The target is a K-box domain-containing protein from Gossypium, possibly just one domain of it: MENTNYEEELKNDRRLVCSLIYEINCRKEQLSQMEREYNEMTSTLRGLINGLIAKINSKDSNLWGWELQYNVTVRQLKGKNAALRLAFAEGTLDYMCM

The starting antibody Fv, numbered sequentially along each chain, with H: and L: marking heavy and light chain residues and target residues left unprefixed: VH: QVQLQESGPGLVKPSETLSLTCTVSGFSIEDYSLHWVRQAPGKGLEWLGVINYEGKTYYNTPFTSRLTISVDTSKNQFSLKLSSVTAADTAVYYCARQELPAFDHWGQGTLVTVSS VL: EIVLTQSPDFQSVTPKEKVTITCRASQSVSNGLHWYQQKPDQSPKLLIKHATFLASGIPSRFSGSGSGTDFTLTINSLEAEDAATYYCQQSFSFPLTFGQGTKLEIK

Structure prediction before any mutation:
């Protein structure tokens, strides 16, 4: 009789540990996805800066075309930054465990 | 879900104007530019031009005199007109969305044949 | 105009082998180079963005490297469904341009 209670407690402890491991793995996946998105944003910014440097150094540059590309990209970066800030503040959203 | 779909006549006579529409859904057109790309049968991809939601355009050099790209924001539609077509304009025409300067979504493409 | 030259034009490859495709730009495109896969009768599909970043839903056997003028797409263990034509594309400067394509076949 008393051994049945001990075995049930051990079984419940195993379930808790499995649940915690699952949550830890979900958080790891969330952090990895946020890091990838941040790195892509950083690389996009570097590309914009290098593009601007190239336009400064070029002779008959197409500034109108570059400006079109720059404005669209900056709008997209602002949107992704806002989404990351919201996800961080709420701790979930687009990075929910799969 | 992001969707782009090309539509228009599949056959156009030489010297006439090729006219296509790209209907988009699942994203705010204010945050993206839309590109037209074509592919002649058995050939590679050729960039034609770009438009943003404000109607600003940039065309590839060979097409500057013949190409007009436009947008109707109320219909979520982008249009392509290519005047004075010849057999060399026979191709599959794609519209594609640009995100962080990559083409992340493409329409299924529509074949336009220029034939007398 | 920036010309992108891919190598090779065609390659027949045994499954599970490593495949390397190169793209050389006529002038620096920084990291503004992207890779697409196109299967017969299908639209192009984004594989790699900004030279090295795997697009969403793309298997990890695909990878990209390079910066400036020399870029490489690698498929570490070729699968049968990887038979396709691959294109590089630069977004650094208008007009935007594509490489001529590399066709992969499975032997």
């Amino acid at each position: 009789m008393e051994n049945t209670n001990y075995e049930e407690e051990l079984k419940n402890d195993r379930r808790l540990v499995c649940s915690l491991i699952y949550e830890i793995n979900c958080r790891k996946e969330q952090l990895s996805q946020m890091e990838r998105e941040y790195n892509e944003m950083t690389s996009t910014l570097r590309g914009l800066i290098n593009g601007l440097i190239a336009k400064i150094n070029s002779k008959d540059s197409n500034l109108w075309g570059w400006e079109l590309q720059y404005n669209v990209t900056v709008r997209q970066l602002k949107g992704k930054n806002a989404a990351l800030r919201l996800a961080f503040a709420e701790g979930t959203l687009d990075y929910m465990c799969m | 879900q992001v969707q782009l779909q090309e539509s228009g006549p599949g056959l156009v006579k030489p010297s006439e104007t090729l006219s296509l529409t790209c209907t988009v859904s699942g994203f705010s057109i204010e945050d993206y530019s839309l590109h037209w790309v074509r592919q002649a049968p058995g050939k590679g991809l050729e960039w034609l031009g770009v438009i943003n939601y404000e109607g600003k355009t940039y065309y590839n050099t060979p097409f500057t005199s013949r190409l007009t790209i436009s947008v109707d924001t109320s219909k979520n539609q982008f249009s392509l007109k290519l005047s004075s077509v010849t057999a060399a304009d026979t191709a599959v025409y794609y519209c594609a969305r640009q995100e962080l300067p990559a083409f992340d979504h493409w329409g299924q493409g529509t074949l336009v044949t220029v034939s007398s | 105009e920036i010309v992108l030259t891919q190598s090779p034009d065609f390659q027949s490859v045994t499954p599970k082998e490593k495949v390397t495709i190169t793209c050389r730009a006529s002038q620096s495109v920084s990291n503004g180079l992207h890779w697409y896969q196109q299967k017969p009768d299908q639209s192009p599909k984004l594989l790699i963005k900004h030279a090295t970043f795997l697009a969403s839903g793309i298997p990890s056997r695909f990878s990209g490297s390079g910066s400036g003028t020399d870029f490489t797409l690698t498929i570490n263990s070729l699968e049968a469904e990887d038979a396709a034509t691959y294109y590089c594309q630069q977004s650094f400067s208008f007009p935007l341009t594509f490489g001529q394509g590399t066709k992969l076949e499975i032997k």

All structures and changes in binding described here are computed predictions, and none has been confirmed by measurement.

What happens when the starting design takes H:Y53W and L:F92S together? Predicted binding is greatly reduced, and the start remains the incumbent, the best design so far. In it, H:Tyr53 rests against Arg75, while L:Phe92 covers Asn50, Gly51 and Ala54. Small residues such as glycine and alanine leave a shallow helix surface that suits a flat ring, and serine is probably too short to cover it. The variant cannot be placed reliably on the target, however, and the bulkier tryptophan could also be responsible.

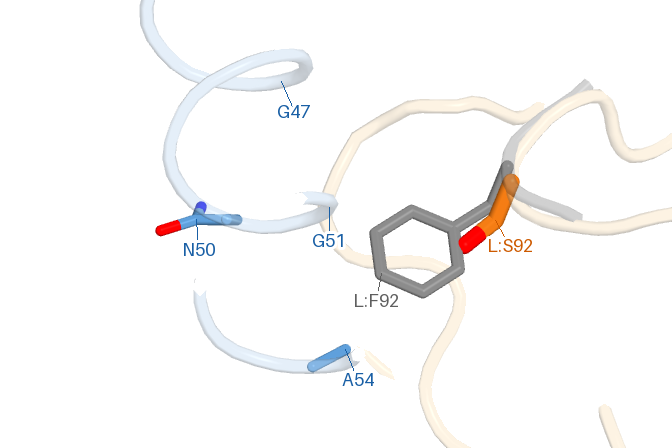
L:F92S overlaid on the earlier design's pose, with the old side chain in gray, the new one in orange, and target residues Gly47, Asn50, Gly51 and Ala54 in blue. In every panel, a dashed line is a polar contact in that particular model; a bond that most other predictions lack is treated as absent in the text.

How does the pair L:N31Q and L:F94L fare? The calculation strongly disfavors it. In the incumbent, L:Asn31 hydrogen bonds to the backbone of Ser43, and L:Phe94 lies against Gly65 and Gln69. Glutamine carries the same amide one carbon farther out, which may spoil the bond's geometry, while leucine offers less flat surface than phenylalanine. With no dependable model of the new complex, both explanations are conjecture.

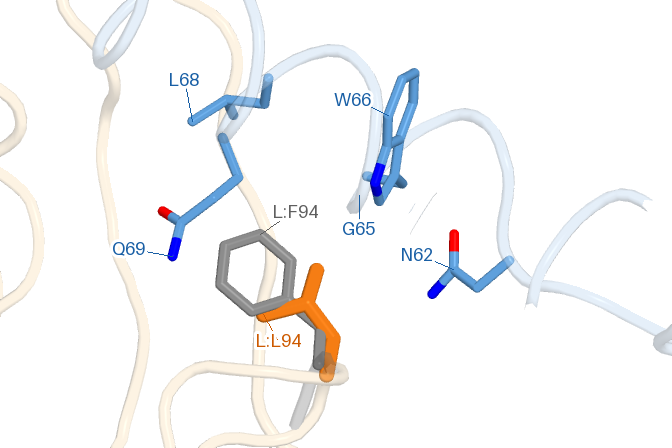
L:F94L overlaid on the earlier design's pose, near Gly65, Leu68 and Gln69.

What about H:E30S with H:Y58K? This variant is a far poorer predicted binder. The incumbent has a backbone hydrogen bond between H:Glu30 and Arg75, and its H:Tyr58 hydrogen bonds to Asn62 while lying across Asn62, Trp64 and Gly65. A flexible, charged lysine is plausibly a poor substitute for that ring, and serine removes a negative charge near an arginine. The variant's position on the target is too uncertain to tell which matters.

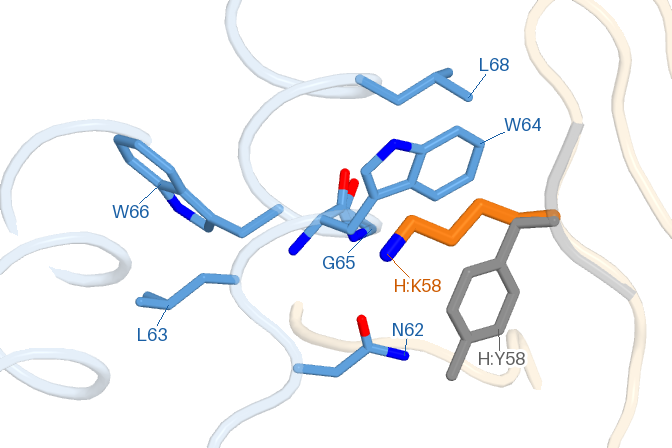
H:Y58K overlaid on the earlier design's pose, near Asn62, Trp64 and Gly65.

What do H:K56Q and L:G32L do together? Predicted binding is improved, and both mutations pass into the new incumbent. H:Gln56 leans on Trp64 just as the lysine did, but without the charge. In CDR-L1, L:Gly32 had no lasting contact, whereas leucine reaches Gly47. Nearby, L:His50 gives up its contact with Glu40 and now touches and hydrogen bonds to Ser43. Filling the space over a target glycine is an appealing explanation, though this trial does not separate the two mutations.

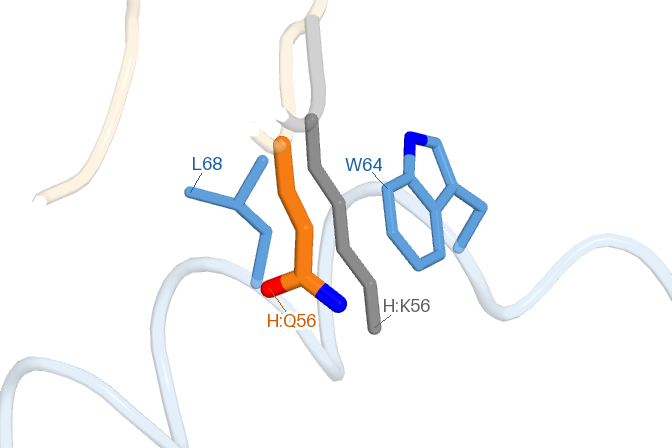
H:K56Q beside Trp64 and Leu68.

How does L:H50V affect this incumbent? It is predicted to impair binding, so histidine stays. This CDR-L2 residue sits against Ser43 and Thr44 and hydrogen bonds to both, while valine only touches Ser43. The bond from L:Asn31 to Ser43 and the salt bridge from H:Asp31 to Arg75 also disappear, although H:Tyr32 and H:Leu100 gain contact with Gln76. The neighboring hydroxyls of serine and threonine seem to prefer a partner capable of hydrogen bonding.

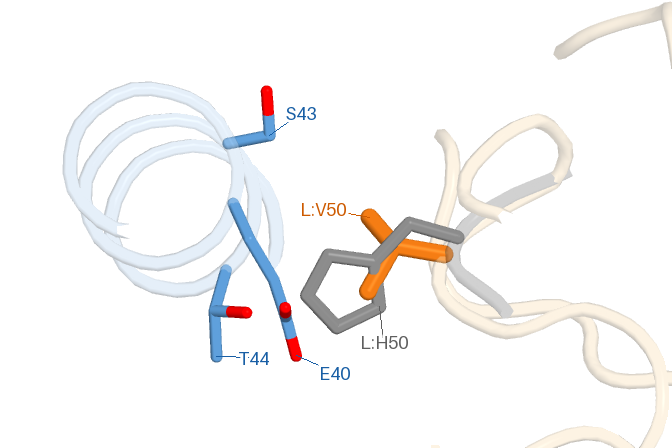
L:H50V beside Glu40, Ser43 and Thr44.

What follows from shortening a CDR-H3 amide with H:Q98N? The result is a better predicted binder and becomes the incumbent. Glutamine and asparagine make the same backbone hydrogen bond with Gln76, so the residue's own contact does not explain the gain. Around it, H:Tyr32 now settles against Gln76 and H:Leu100 against Thr44. The shorter side chain may let the loops seat more closely.

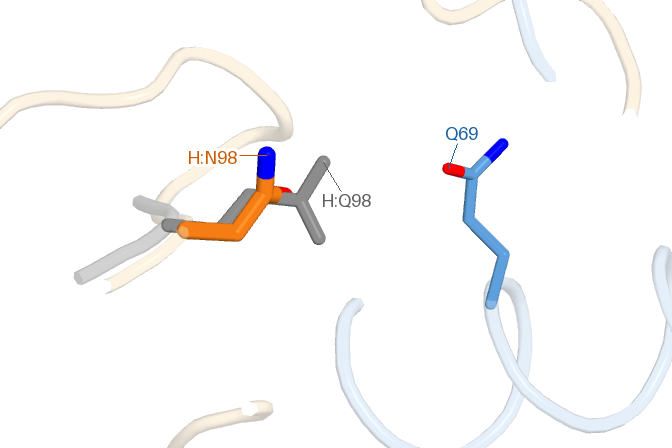
H:Q98N shown with Gln69.

Moving along that loop, what is the effect of H:E99T and H:L100H? Predicted binding is sharply reduced, and neither is kept. Residue H:99 only grazes Gln76, whether glutamate or threonine. H:Leu100, by contrast, nestles among Glu40, Thr44, Leu77 and Lys80. Histidine keeps the backbone bond with Gln76 but trades that packing for contact and a hydrogen bond with Thr73. The salt bridges from H:Glu30 and H:Asp31 to Arg75 are lost too. A polar ring probably suits leucine's niche poorly, though removing the charge of H:Glu99 may contribute.

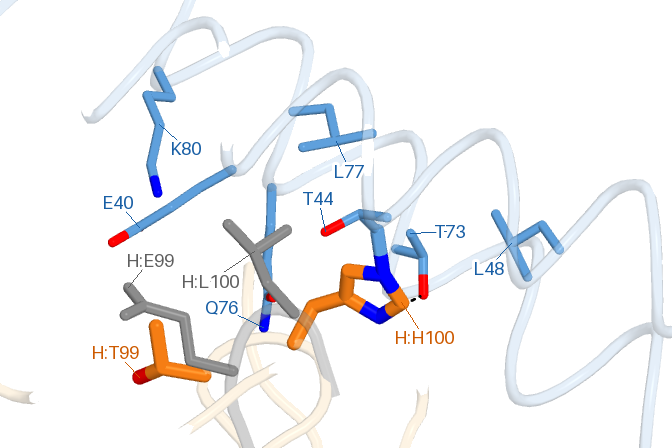
H:L100H and H:E99T with Glu40, Thr44, Thr73, Gln76, Leu77 and Lys80.

What if leucine goes into two heavy chain loops, as H:S33L and H:P101L? The calculation favors the pair, which is carried forward. H:Ser33 touched Val72, and leucine there reaches Gln69 as well. H:Pro101 touched Gln69, and its replacement extends to Thr44 and Leu48. Elsewhere, H:Glu99 gains a salt bridge with Lys80, while H:Val50 parts from Leu68. Both leucines plausibly bury more nonpolar surface, but their individual shares are unknown.

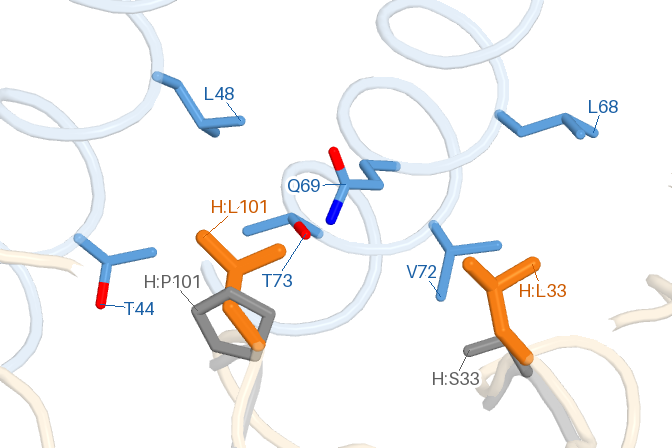
H:P101L and H:S33L with Thr44, Leu48, Gln69 and Val72.

How does the design respond to H:L33Y with H:Y58I? Predicted binding is reduced, and the incumbent stands. H:Tyr33 meets the same Gln69 and Val72 as leucine, so its extra bulk brings no new partner. H:Ile58 keeps Trp64 but exchanges Gly65 for Leu68. H:Thr57 loses its backbone hydrogen bond with Trp64, and L:Phe94 loses touch with Leu68. This and the earlier lysine variant suggest that a ring suits the surface at Gly65, although each carried a second mutation.

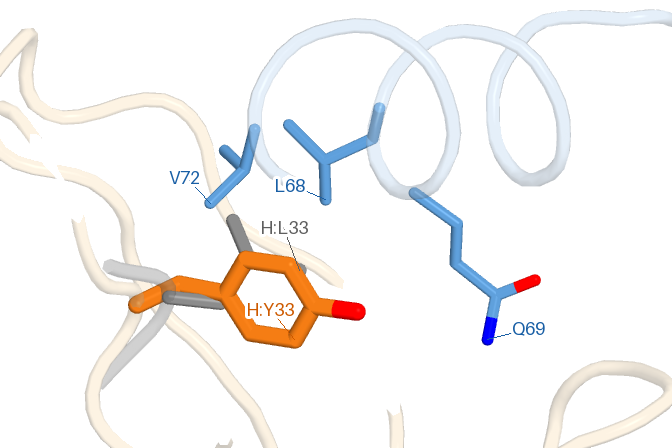
H:L33Y beside Leu68, Gln69 and Val72.

What comes of combining H:L101Y and L:N31A? Predicted binding is essentially unchanged, so the pair is not adopted. Tyrosine covers Thr44, Leu48 and Gln69 as leucine did. Alanine cannot make the hydrogen bonds of L:Asn31 and merely brushes Ser43. Other light chain contacts with Ser43, Asn50 and Gln69 fall away, while H:Leu33 and H:Asn52 pick up Leu68. Each mutation may be tolerated, or a gain from one may offset a loss from the other.

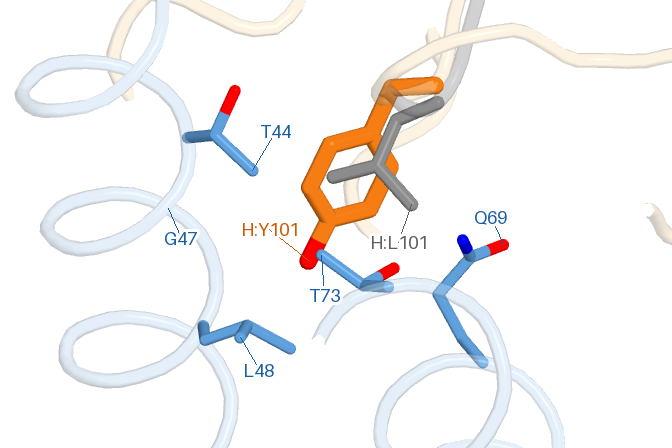
H:L101Y beside Thr44, Leu48 and Gln69.

What does lengthening an acidic side chain with H:D31E do? The calculation has no real preference, and aspartate is retained. Glutamate preserves the backbone hydrogen bond with Gln76 but loses the salt bridge to Arg75. That bridge may be worth little by itself, perhaps because the neighboring H:Glu30 also pairs with the arginine.

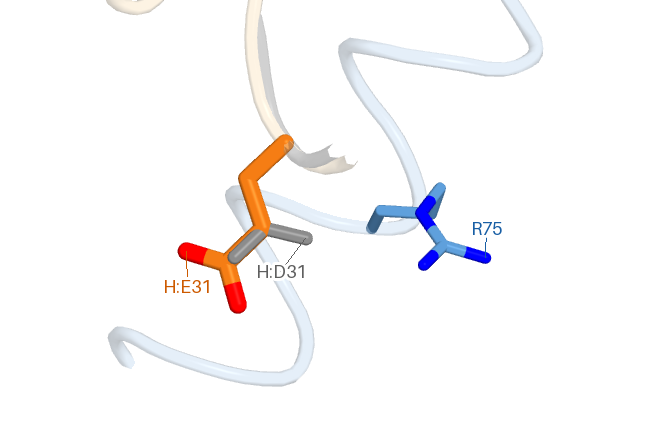
H:D31E beside Arg75.

And what of turning an amide into an acid with H:N98D? The variant is predicted to bind about as well as the incumbent, which keeps its place. The backbone bond with Gln76 persists, and H:Asn52 gains contact with Leu68. Since aspartate and asparagine are similar in size and the longer glutamine was disfavored, length seems to matter more here than charge.

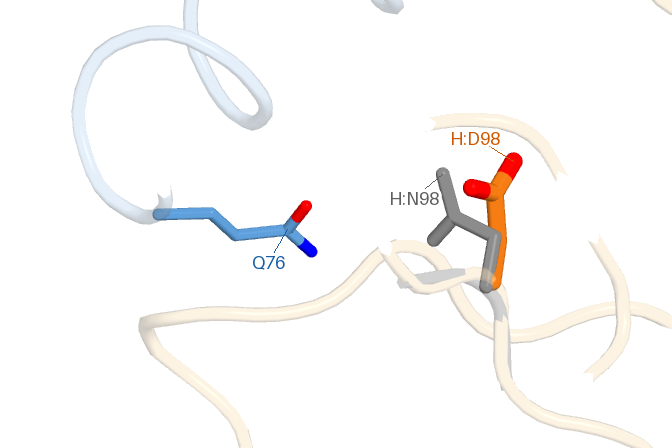
H:N98D shown with Gln76.

Back in CDR-L1, how does L:L32Y compare? It is a poorer predicted binder, and leucine remains. Tyrosine keeps the contact with Gly47, adds one with Thr44, and hydrogen bonds to the backbone of Thr44 and Leu48. Yet H:Leu101 loses its hold on those same two residues, and L:His50 no longer rests on Ser43, although it gains a bond to Thr44. The larger ring appears to compete with the heavy chain for one patch, so its new bonds may cost more in displaced packing than they return.

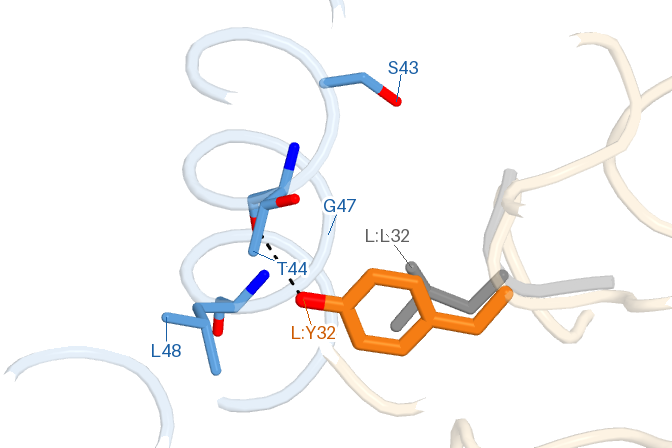
L:L32Y beside Ser43, Thr44, Gly47 and Leu48.

What is the effect of adding a hydroxyl with L:F53Y? Predicted binding stays about level, and the incumbent is kept. Either ring lies across Asn39, Glu40 and Ser43, and the hydroxyl finds no hydrogen bond on the target. The shared aromatic surface probably does the work at this CDR-L2 position.

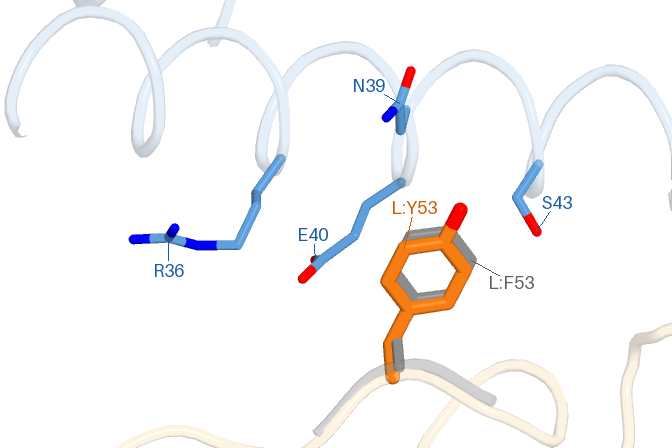
L:F53Y beside Arg36, Asn39, Glu40 and Ser43.

How do H:L100I and L:S30T fare together? They are predicted to impair binding severely and are dropped. Isoleucine retains Thr44, Leu77, Lys80 and the backbone bond with Gln76, but it leans on Gln76 in place of Glu40. L:Ser30 touched and hydrogen bonded to Asn50, whereas threonine only skims Asn50 and Gly47. H:Leu101 also loses Thr44 and L:His50 loses Ser43, despite new heavy chain contacts at Asn62 and Leu68. Both new side chains branch next to the backbone, which may shift how the loops sit, but neither can be blamed alone.

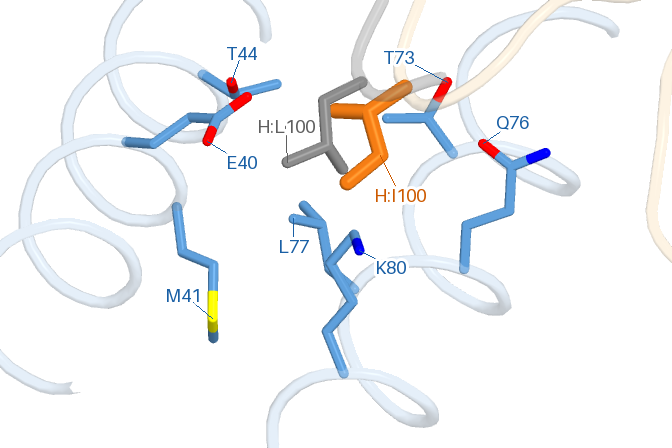
H:L100I among Glu40, Thr44, Gln76, Leu77 and Lys80.

The best design of the series carries H:S33L, H:K56Q, H:Q98N, H:P101L and L:G32L. It is a far better predicted binder than the start, and its interface is modelled with moderate confidence.

Its sequence is: VH: QVQLQESGPGLVKPSETLSLTCTVSGFSIEDYLLHWVRQAPGKGLEWLGVINYEGQTYYNTPFTSRLTISVDTSKNQFSLKLSSVTAADTAVYYCARNELLAFDHWGQGTLVTVSS VL: EIVLTQSPDFQSVTPKEKVTITCRASQSVSNLLHWYQQKPDQSPKLLIKHATFLASGIPSRFSGSGSGTDFTLTINSLEAEDAATYYCQQSFSFPLTFGQGTKLEIK

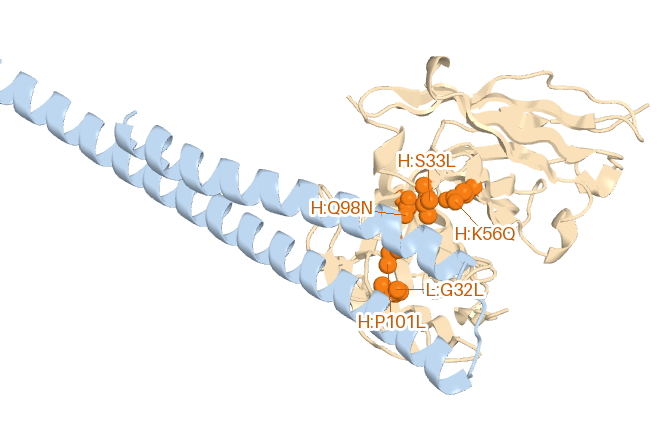
The whole final complex, with the target in pale blue, the binder in pale orange and the side chains that differ from the start as orange spheres.

Against this helical site, the predictions favor a center of medium-sized nonpolar side chains: H:Leu100 among Glu40, Thr44, Leu77 and Lys80, H:Leu101 on Thr44, Leu48 and Gln69, H:Leu33 on Gln69 and Val72, and L:Leu32 over Gly47. They also favor keeping rings over the target's glycines, with L:Phe92 at Gly51 and both H:Tyr58 and L:Phe94 at Gly65. Most of this evidence comes from paired mutations. Single mutations support a hydrogen-bonding histidine at L:50, a short asparagine or aspartate at H:98, either phenylalanine or tyrosine at L:53, and either acid at H:31. Around these, the best design sets acidic residues against Arg75 and Lys80, and L:Lys49 against Glu40.

The calculation disfavors valine at L:50 and a tyrosine at L:32 that appears to crowd its neighbors. Both pairs that replaced H:Leu100 carried large predicted losses, even with a substitute as close as isoleucine, so that leucine is best left in place.